Nanobody design against a Clostridium tunisiense ACT domain

The target is an ACT domain-containing protein from Clostridium tunisiense, possibly just one domain of it.

Target sequence: MQVNARLSEGIVSFVRIVNYLRRKEIEIKSINMRSSEGSIIYINMDFSDVHSQKYIINNISKLEDVESIEVV

Starting nanobody: QVQLVESGGGLVQAGGSLRLSCAASGIIDVIKYMGWYRQAPGKERELVAGISSGGTKIYYADSVKGRFTISRDNAKNTVYLQMNSLKPEDTAVYYCAANYGKRAVFAYWGQGTQVTVSS

Modelled complex:
């Protein structure tokens, strides 16, 4: 499952989402981050099929600095 | 993934009303925010109205406050835009949008429905 997310707090958002997913024991197969203007970052993540798409989306959406989520 | 299908657009005289509908399908039970944008010819797309999944956070652009009402029917996975007291400047293509996040920053878009208001 591949997800694109827009986050609002730059590198702090990147560290926060990775730490959050680690605490939830959600395996990330790959992760790519791209900086944009201001503190906006775009993250592409690839997940194993162990968890449902709804579970992954719901967990990512709990983070305050996640502005949008797209399943690819 | 989310598919969004708009309906209810058309031609209406100034002062008239239209109700737009946006039906969502796909992975929809975790959508956190939906909204309506519009784009008139030669203009940038603007956010017209937005509503959270719980219905507790509602946004309207100043140009439509008091005339437009956004509502959501979670049982039908449908968002509505009731447009009253229509003006020629409301003429635009209206787009439904959705986000799995809680902000008015949208990843999923419909194809649009034309609204034309004649004077």
């Amino acid at each position: 499952m591949q997800v694109n997310a827009r986050l609002s707090e730059g590198i702090v958002s990147f560290v926060r989402i990775v730490n959050y997913l680690r605490r939830k024991e959600i395996e990330i197969k790959s992760i790519n981050m791209r900086s944009s203007e201001g503190s906006i970052i775009y993250i592409n993540m690839d997940f194993s099929d162990v968890h449902s798409q709804k579970y992954i989306i719901n967990n990512i959406s709990k983070l305050e600095d996640v502005e949008s989520i797209e399943v690819v | 993934q989310v598919q969004l299908v708009e309906s209810g657009g058309g031609l209406v005289q100034a002062g008239g009303s239209l109700r737009l509908s946006c039906a969502a399908s796909g992975i929809i039970d975790v959508i956190k925010y939906m909204g309506w944008y519009r784009q008139a010819p030669g203009k940038e797309r603007e956010l017209v109205a937005g509503i959270s999944s719980g219905g507790t956070k509602i946004y309207y652009a100043d140009s439509v406050k008091g005339r437009f009402t956004i509502s959501r029917d979670n049982a039908k996975n449908t968002v509505y835009l009731q447009m009253n007291s229509l003006k020629p400047e409301d003429t635009a293509v209206y787009y439904c949008a959705a986000n799995y996040g809680k902000r008015a920053v949208f990843a999923y878009w419909g194809q649009g429905t034309q609204v034309t208001v004649s004077s």

The site considered here spans a target helix (Gln53 to Ser61), the following loop and a strand (Glu67 to Val71), with Arg6 nearby. Numbering runs sequentially along each chain rather than by an antibody scheme. All structures and all shifts in binding are computed, and none has been checked by experiment.

Each trial makes swaps in the nanobody's parent sequence, the best design so far. The first parent has no reliable docked position, so its contacts are unknown.

Trial 1. Ile27 in the binding loop CDR1 and Gly101, Val105 and Tyr108 in CDR3 have no known partners. Is putting serine, arginine, serine and tryptophan in their respective places enhancing, neutral or detrimental? Prediction: Detrimental. No dependable pose emerges to explain why, and the parent stays.

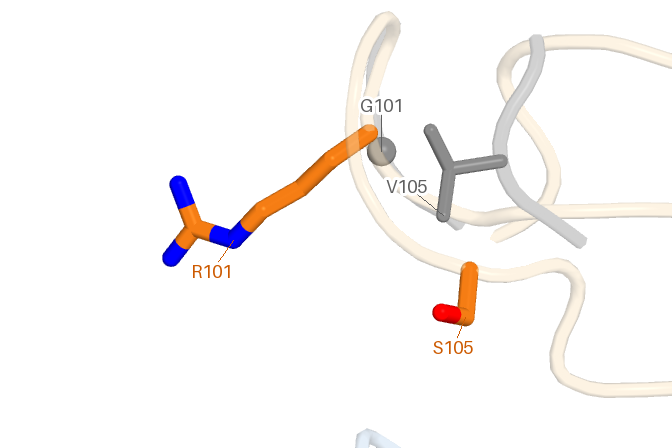
Serine for Val105 and arginine for Gly101, old binder overlaid on the new pose, with old side chains gray, new ones orange and target residues (none close enough here) blue. These views use one predicted model apiece and draw its polar contacts as dashes; only those that persist from model to model count as bonds in the text.

Trial 2. What happens to affinity with phenylalanine in place of Asn99, glutamate in place of Tyr100 and valine in place of Tyr108, all CDR3 residues without assigned contacts? Prediction: Affinity decreases. Two aromatic rings go and one arrives, but without a settled pose the cause is unknown. The swaps are dropped.

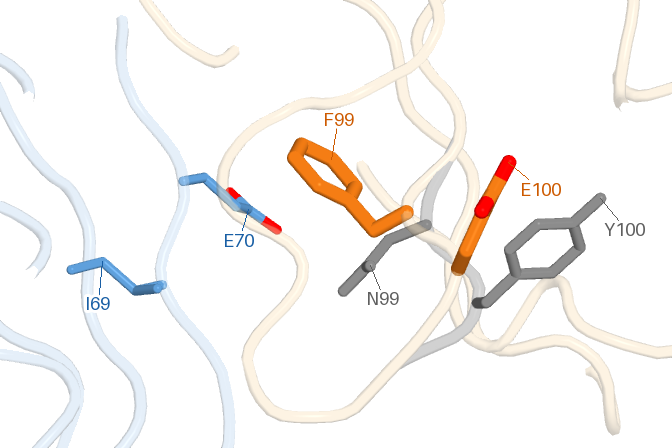
Phenylalanine for Asn99 and glutamate for Tyr100 near target Ile69 and Glu70, old binder overlaid on the new pose.

Trial 3. How does predicted affinity change with leucine in place of Val30, a CDR1 residue with no known partner? Prediction: It holds about steady. A slightly longer hydrophobic side chain does not by itself settle the docking, and the parent stays.

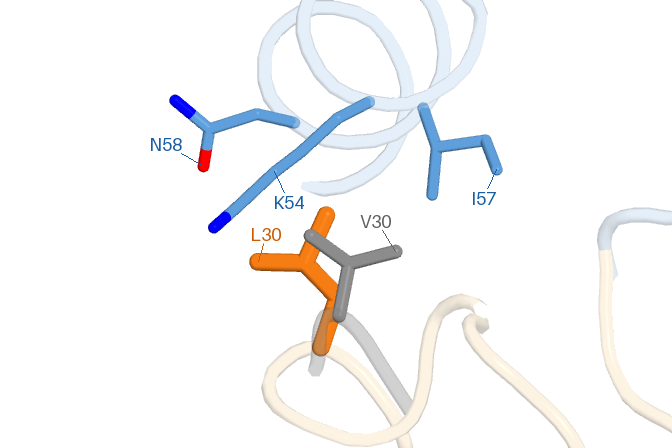
Leucine for Val30, with target Lys54, Ile57 and Asn58.

Trial 4. Ile28 in CDR1 has no established contact. Is threonine in its place enhancing, neutral or detrimental? Prediction: Detrimental, and the swap is discarded. Threonine keeps the branched shape but is smaller and more polar. The loop may prefer a hydrophobic residue here, though no trustworthy pose supports that inference.

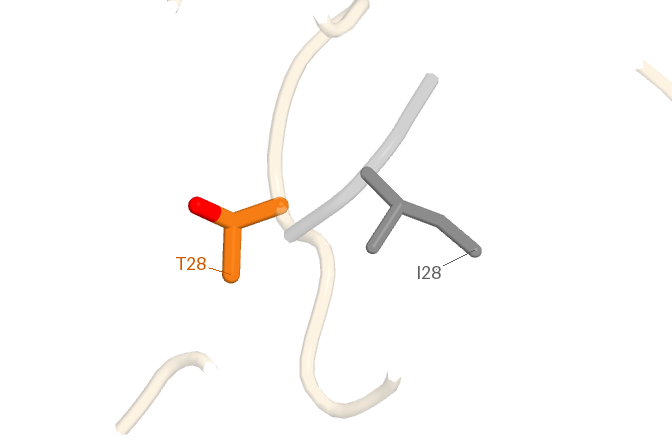
Threonine for Ile28, old binder overlaid on the new pose, with no target residue in range.

Trial 5. What happens to affinity with valine in place of Ile27, tyrosine in place of Gly101 and arginine in place of Tyr108, none with known contacts? Prediction: Affinity decreases. Tyrosine adds bulk where glycine allowed flexibility, but the docking is too uncertain to blame it. The parent stays.

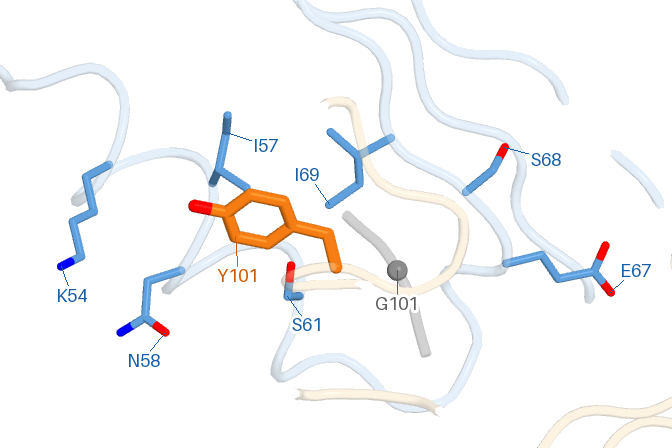
Tyrosine for Gly101, with target residues including Ile57, Ser61, Glu67 and Ile69.

Trial 6. In CDR3, Tyr100, Arg103, Ala107 and Tyr108 have no assigned partners. How does predicted affinity change with histidine, tyrosine, proline and phenylalanine in their respective places? Prediction: It falls, and all are dropped. Charge, ring chemistry and backbone freedom change together, with no firm pose to separate their effects.

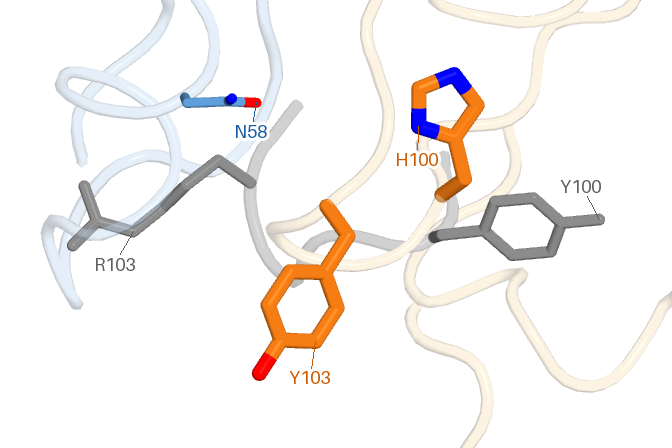
Tyrosine for Arg103 and histidine for Tyr100 near target Asn58, old binder overlaid on the new pose.

Trial 7. Is tyrosine in place of Ile27, with lysine in place of Arg103 and methionine in place of Tyr108, enhancing, neutral or detrimental? The old residues' contacts are unknown. Prediction: Detrimental. Lysine preserves the positive charge while the other swaps alter shape, but the binder's position stays unresolved. Nothing is kept.

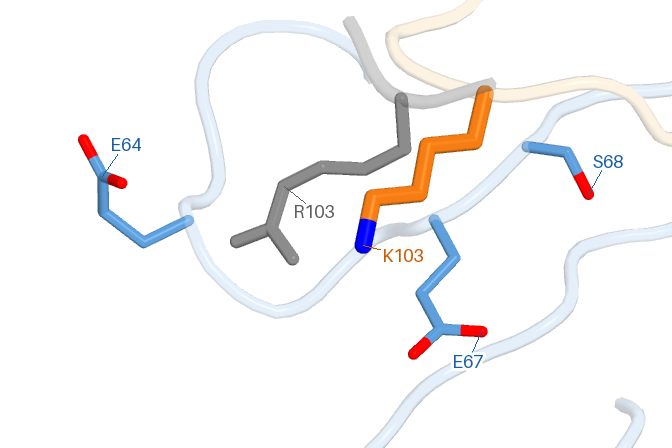
Lysine for Arg103, with target Glu64, Glu67 and Ser68.

Trial 8. Ile27, Val105, Ala107 and Tyr108 have no established contacts. What happens to affinity with lysine, tyrosine, valine and arginine in their respective places? Prediction: Affinity decreases. Two positive charges replace largely hydrophobic side chains, though no credible pose shows whether that matters. The parent stays.

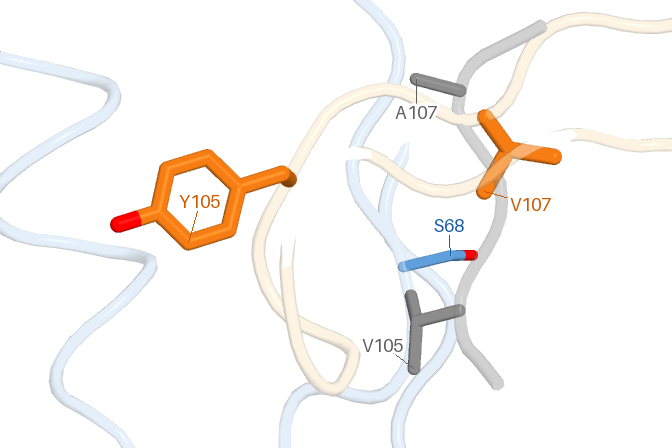
Tyrosine for Val105 and valine for Ala107 near target Ser68, old binder overlaid on the new pose.

Trial 9. How does predicted affinity change with tryptophan in place of Tyr100, lysine in place of Arg103 and glycine in place of Tyr108, all without known partners? Prediction: It falls, and the set is discarded. The docking remains uncertain. Every losing combination so far replaces Tyr108, which is suggestive, but other swaps always accompany it.

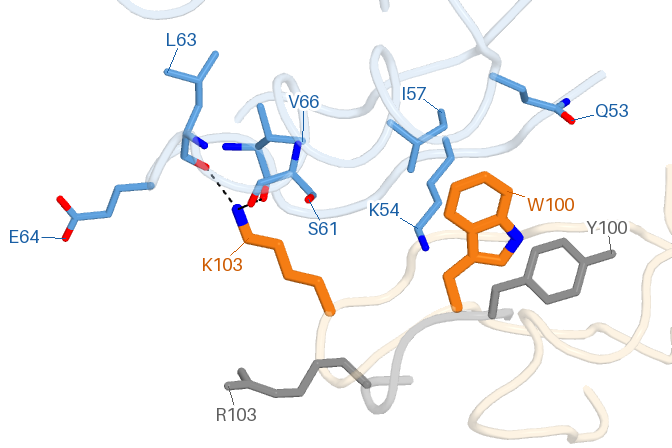
Tryptophan for Tyr100 and lysine for Arg103, with target residues including Ile57, Glu64 and Val66, old binder overlaid on the new pose.

Trial 10. Ile27, Asn99, Tyr100 and Val105 have no assigned contacts. Is putting phenylalanine, lysine, tryptophan and glutamine in their respective places enhancing, neutral or detrimental? Prediction: Detrimental. Keeping Tyr108 is evidently not enough, and no reliable pose identifies the cause. The parent stays.

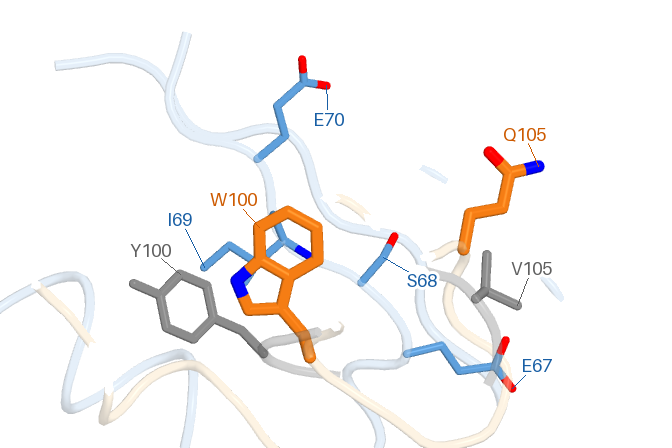
Tryptophan for Tyr100 and glutamine for Val105 near target Glu67 to Glu70, old binder overlaid on the new pose.

Trial 11. What happens to affinity with asparagine in place of Asp29 in CDR1, proline in place of Gly101 and asparagine in place of Tyr108, none with known partners? Prediction: Affinity decreases. The swaps remove a negative charge, stiffen CDR3 and delete a ring, but unsettled docking leaves the loss unexplained. None is kept.

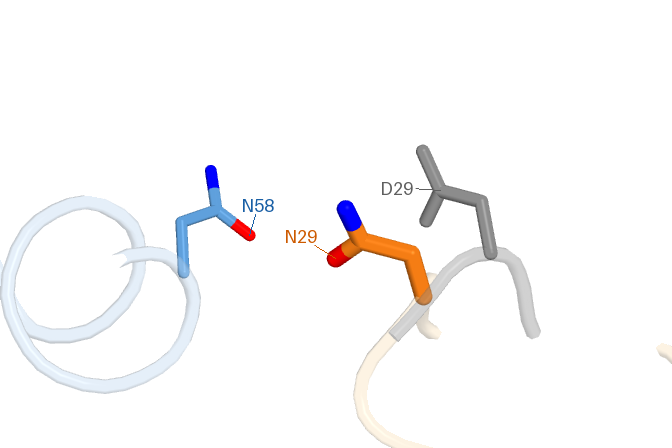
Asparagine for Asp29 near target Asn58, old binder overlaid on the new pose.

Trial 12. How does predicted affinity change with leucine in place of Val105, whose contacts are unknown? Prediction: It holds roughly steady. This conservative swap seems tolerated but yields no dependable pose, so the parent stays.

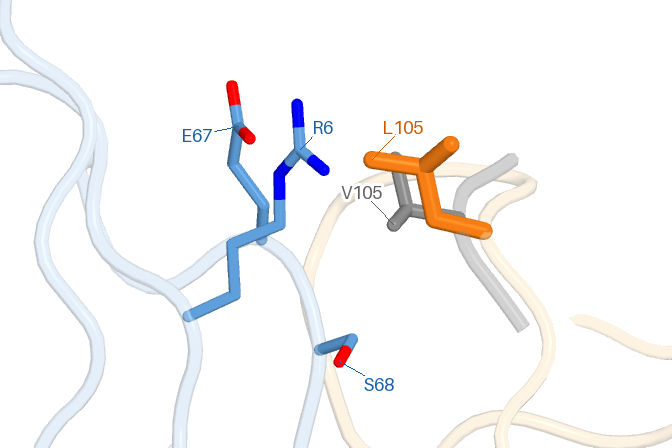
Leucine for Val105, with target Arg6, Glu67 and Ser68.

Trial 13. Ile28, Val30, Gly101 and Ala107 have no established contacts. Is putting valine, leucine, threonine and proline in their respective places enhancing, neutral or detrimental? Prediction: Strongly enhancing, and this becomes the parent sequence. A defined pose appears, with Leu30 resting against Lys54, Ile57 and Asn58 on the target helix. Thr101 touches target Val66, Glu67 and Ile69 and hydrogen-bonds to the Glu67 backbone, while Pro107 lies along Ser68, Ile69 and Glu70. Val28 makes no lasting contact. Threonine and proline both restrict the backbone and may shape CDR3 to fit the strand. No single swap earns the credit: Leu30 alone was neutral, and Pro107 appeared in a losing combination.

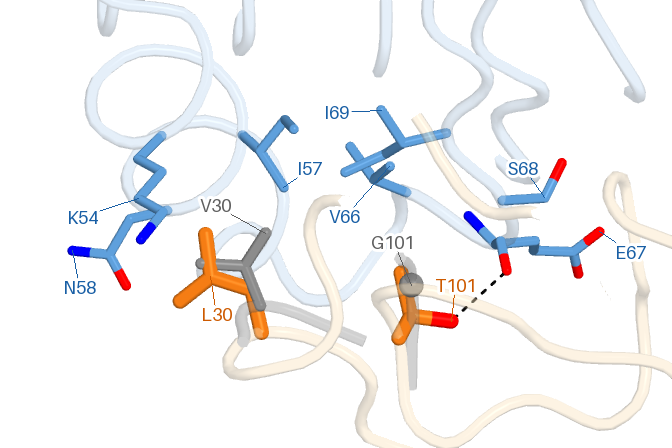
Threonine for Gly101 and leucine for Val30, with target Lys54, Ile57, Asn58 and Val66 to Ile69.

Trial 14. Binder Tyr100 contacts target Ile57 and Ile69, Val105 contacts Arg6 and Glu67, and Tyr108 lies against Glu70 and hydrogen-bonds to the Val71 backbone. What happens to affinity with leucine, glutamine and isoleucine in these respective binder positions? Prediction: Affinity decreases sharply, and the parent stays. The defined pose is lost. Smaller aliphatic residues probably cannot replace the broad tyrosine rings, and glutamine makes a hydrophobic contact polar, but the individual costs are unknown.

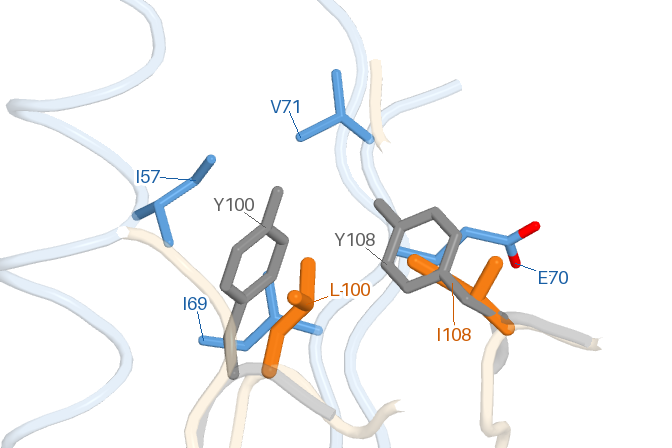
Leucine for Tyr100 and isoleucine for Tyr108, with target Ile57 and Ile69 to Val71, variant overlaid on the earlier pose.

Trial 15. Binder Pro107 lies along target Ser68, Ile69 and Glu70. How does predicted affinity change with asparagine in its place? Prediction: It falls, so proline stays. Asparagine touches Ser68 and hydrogen-bonds to the Ile69 backbone but loses Glu70. Elsewhere, binder Thr101 gains contact with target Ser68, Lys102 a salt bridge to Glu64, and Arg103 a hydrogen bond to Ser8. However, binder Ile27 leaves target Ile57, Lys32 loses its hydrogen bond to Ser61, and Asn99 its bond to the Glu67 backbone. The new polar contacts apparently cannot make up for the fit that proline's rigid ring supports.

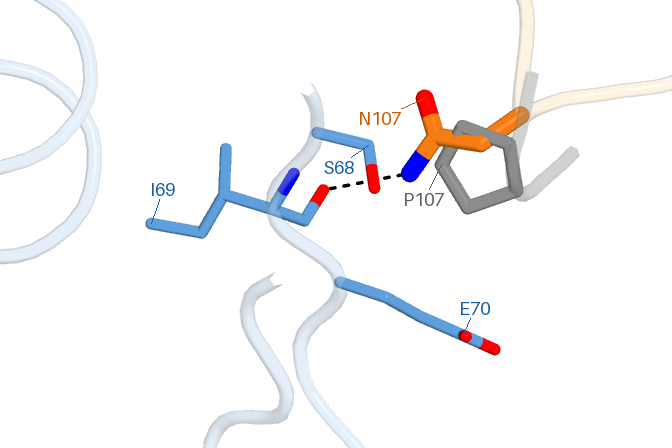
Asparagine for Pro107, with target Ser68, Ile69 and Glu70.

Trial 16. Binder Ile31 in CDR1 and Ser52 in CDR2 have no persistent target contact, while Arg103 hydrogen-bonds to the target's Glu64 backbone and both touches and forms a salt bridge with Glu67. Is putting leucine, asparagine and lysine in these respective binder positions enhancing, neutral or detrimental? Prediction: Enhancing, and all three enter the parent sequence. Lys103 retains only the packing against Glu67, and neither Leu31 nor Asn52 engages the target steadily. The contacts do not explain the gain, and no swap is isolated.

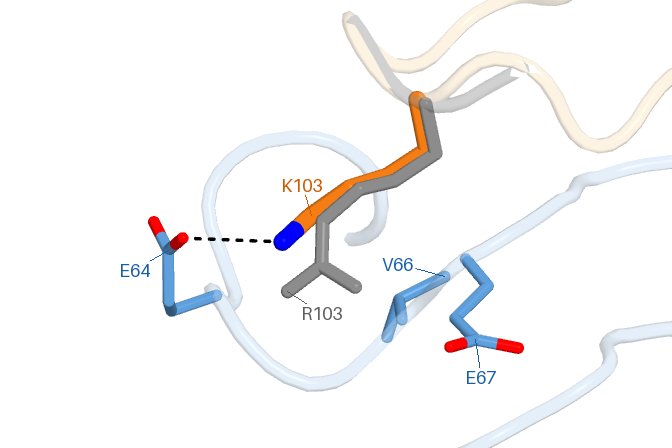
Lysine for Arg103, with target Glu64, Val66 and Glu67.

Trial 17. Binder Ile27 rests on target Gln53, Lys54 and Ile57. Asn99 and Thr101 both hydrogen-bond to the target's Glu67 backbone, with Asn99 touching Ser68 and Thr101 touching Val66, Glu67 and Ile69. What happens to affinity with lysine in place of Ile27, isoleucine in place of Asn99 and phenylalanine in place of Thr101? Prediction: Affinity decreases sharply, and the swaps are dropped. The binder no longer docks reliably. Plausible contributors are a positive charge beside target Lys54, the loss of two hydrogen-bonding side chains and crowding by phenylalanine.

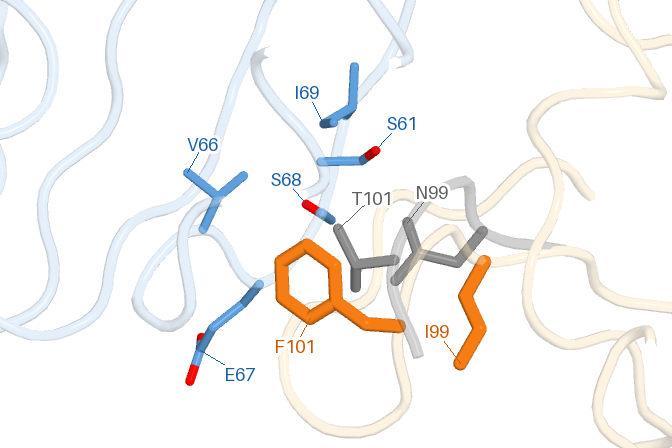
Phenylalanine for Thr101 and isoleucine for Asn99, with target Ser61 and Val66 to Ile69, variant overlaid on the earlier pose.

Trial 18. How does predicted affinity change with arginine in place of Pro107, which contacts target Ser68, Ile69 and Glu70? Prediction: It falls steeply, so proline stays. Arginine hydrogen-bonds to Ser68 and touches Glu70 without forming a salt bridge, and the Ile69 contact disappears. Together with the asparagine result, this suggests that compact, rigid packing matters more here than a hydrogen bond.

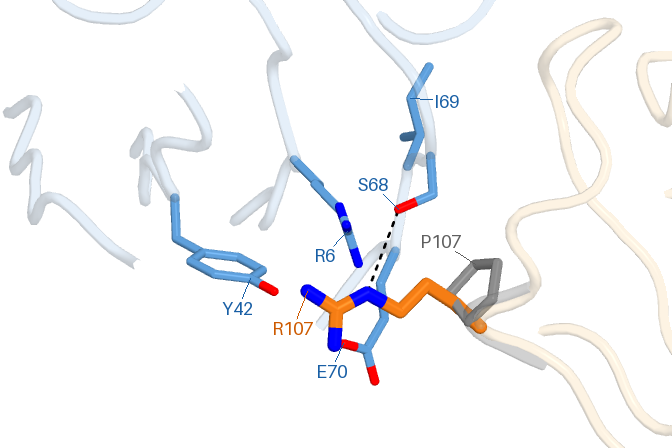
Arginine for Pro107, with target Arg6, Tyr42 and Ser68 to Glu70.

Trial 19. Tyr33 in CDR1 makes no sustained contact with the target. Is leucine in its place enhancing, neutral or detrimental? Prediction: Enhancing, and the swap is kept. Leucine has no steady target contact either, so the benefit may be indirect, perhaps through how the binder's loops sit together.

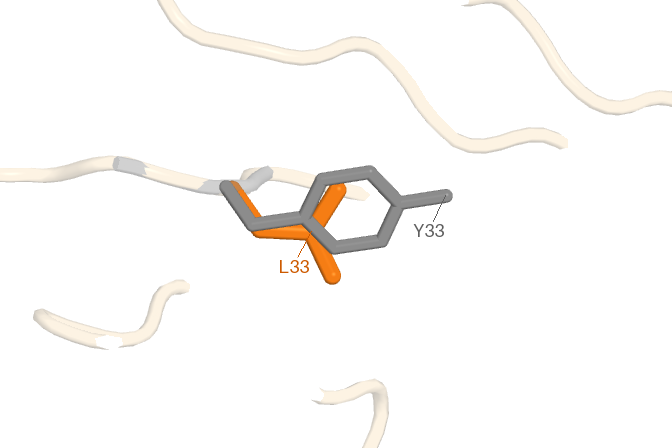
Leucine for Tyr33, with no target residue in range.

The best design comes from trial 19 and carries Val28, Leu30, Leu31, Leu33, Asn52, Thr101, Lys103 and Pro107. It is predicted to bind far better than the start, with moderate confidence in the modelled interface.

Final nanobody: QVQLVESGGGLVQAGGSLRLSCAASGIVDLLKLMGWYRQAPGKERELVAGINSGGTKIYYADSVKGRFTISRDNAKNTVYLQMNSLKPEDTAVYYCAANYTKKAVFPYWGQGTQVTVSS

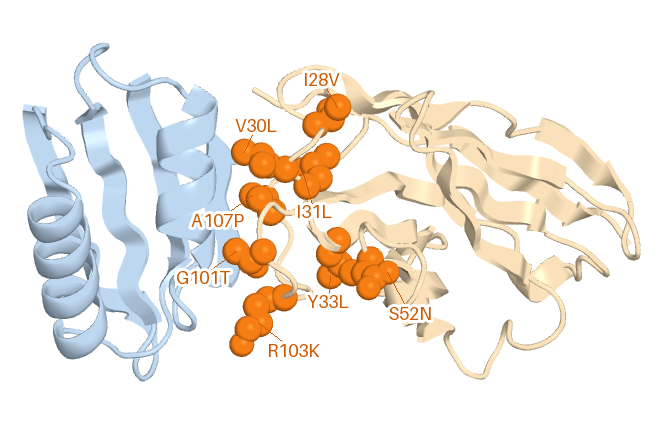
The final complex, target pale blue and binder pale orange, with side chains that differ from the start as orange spheres.

The predictions favor a binder that holds both helix and strand. On the target helix, hydrophobic binder residues Ile27 and Leu30 cover Ile57 and its neighbors, while binder Asp29 forms a salt bridge with Lys54. Tyr100's ring spans target Ile57 and Ile69. Along the strand, small polar side chains at binder positions 99 and 101 suit the Glu67 backbone, Val105 contacts Arg6 and Glu67, and Tyr108 meets Glu70 and the Val71 backbone. In the final model, positively charged Lys103 pairs with target Glu64.

The clearest preference is for proline at binder position 107, where asparagine and arginine each weaken predicted binding. Leucine is also favored over tyrosine at 33, away from direct contact. The predictions further argue against replacing the tyrosines at 100 and 108, putting charge at 27, or using larger hydrophobic residues at 99 and 101, though these cautions rest on combined swaps.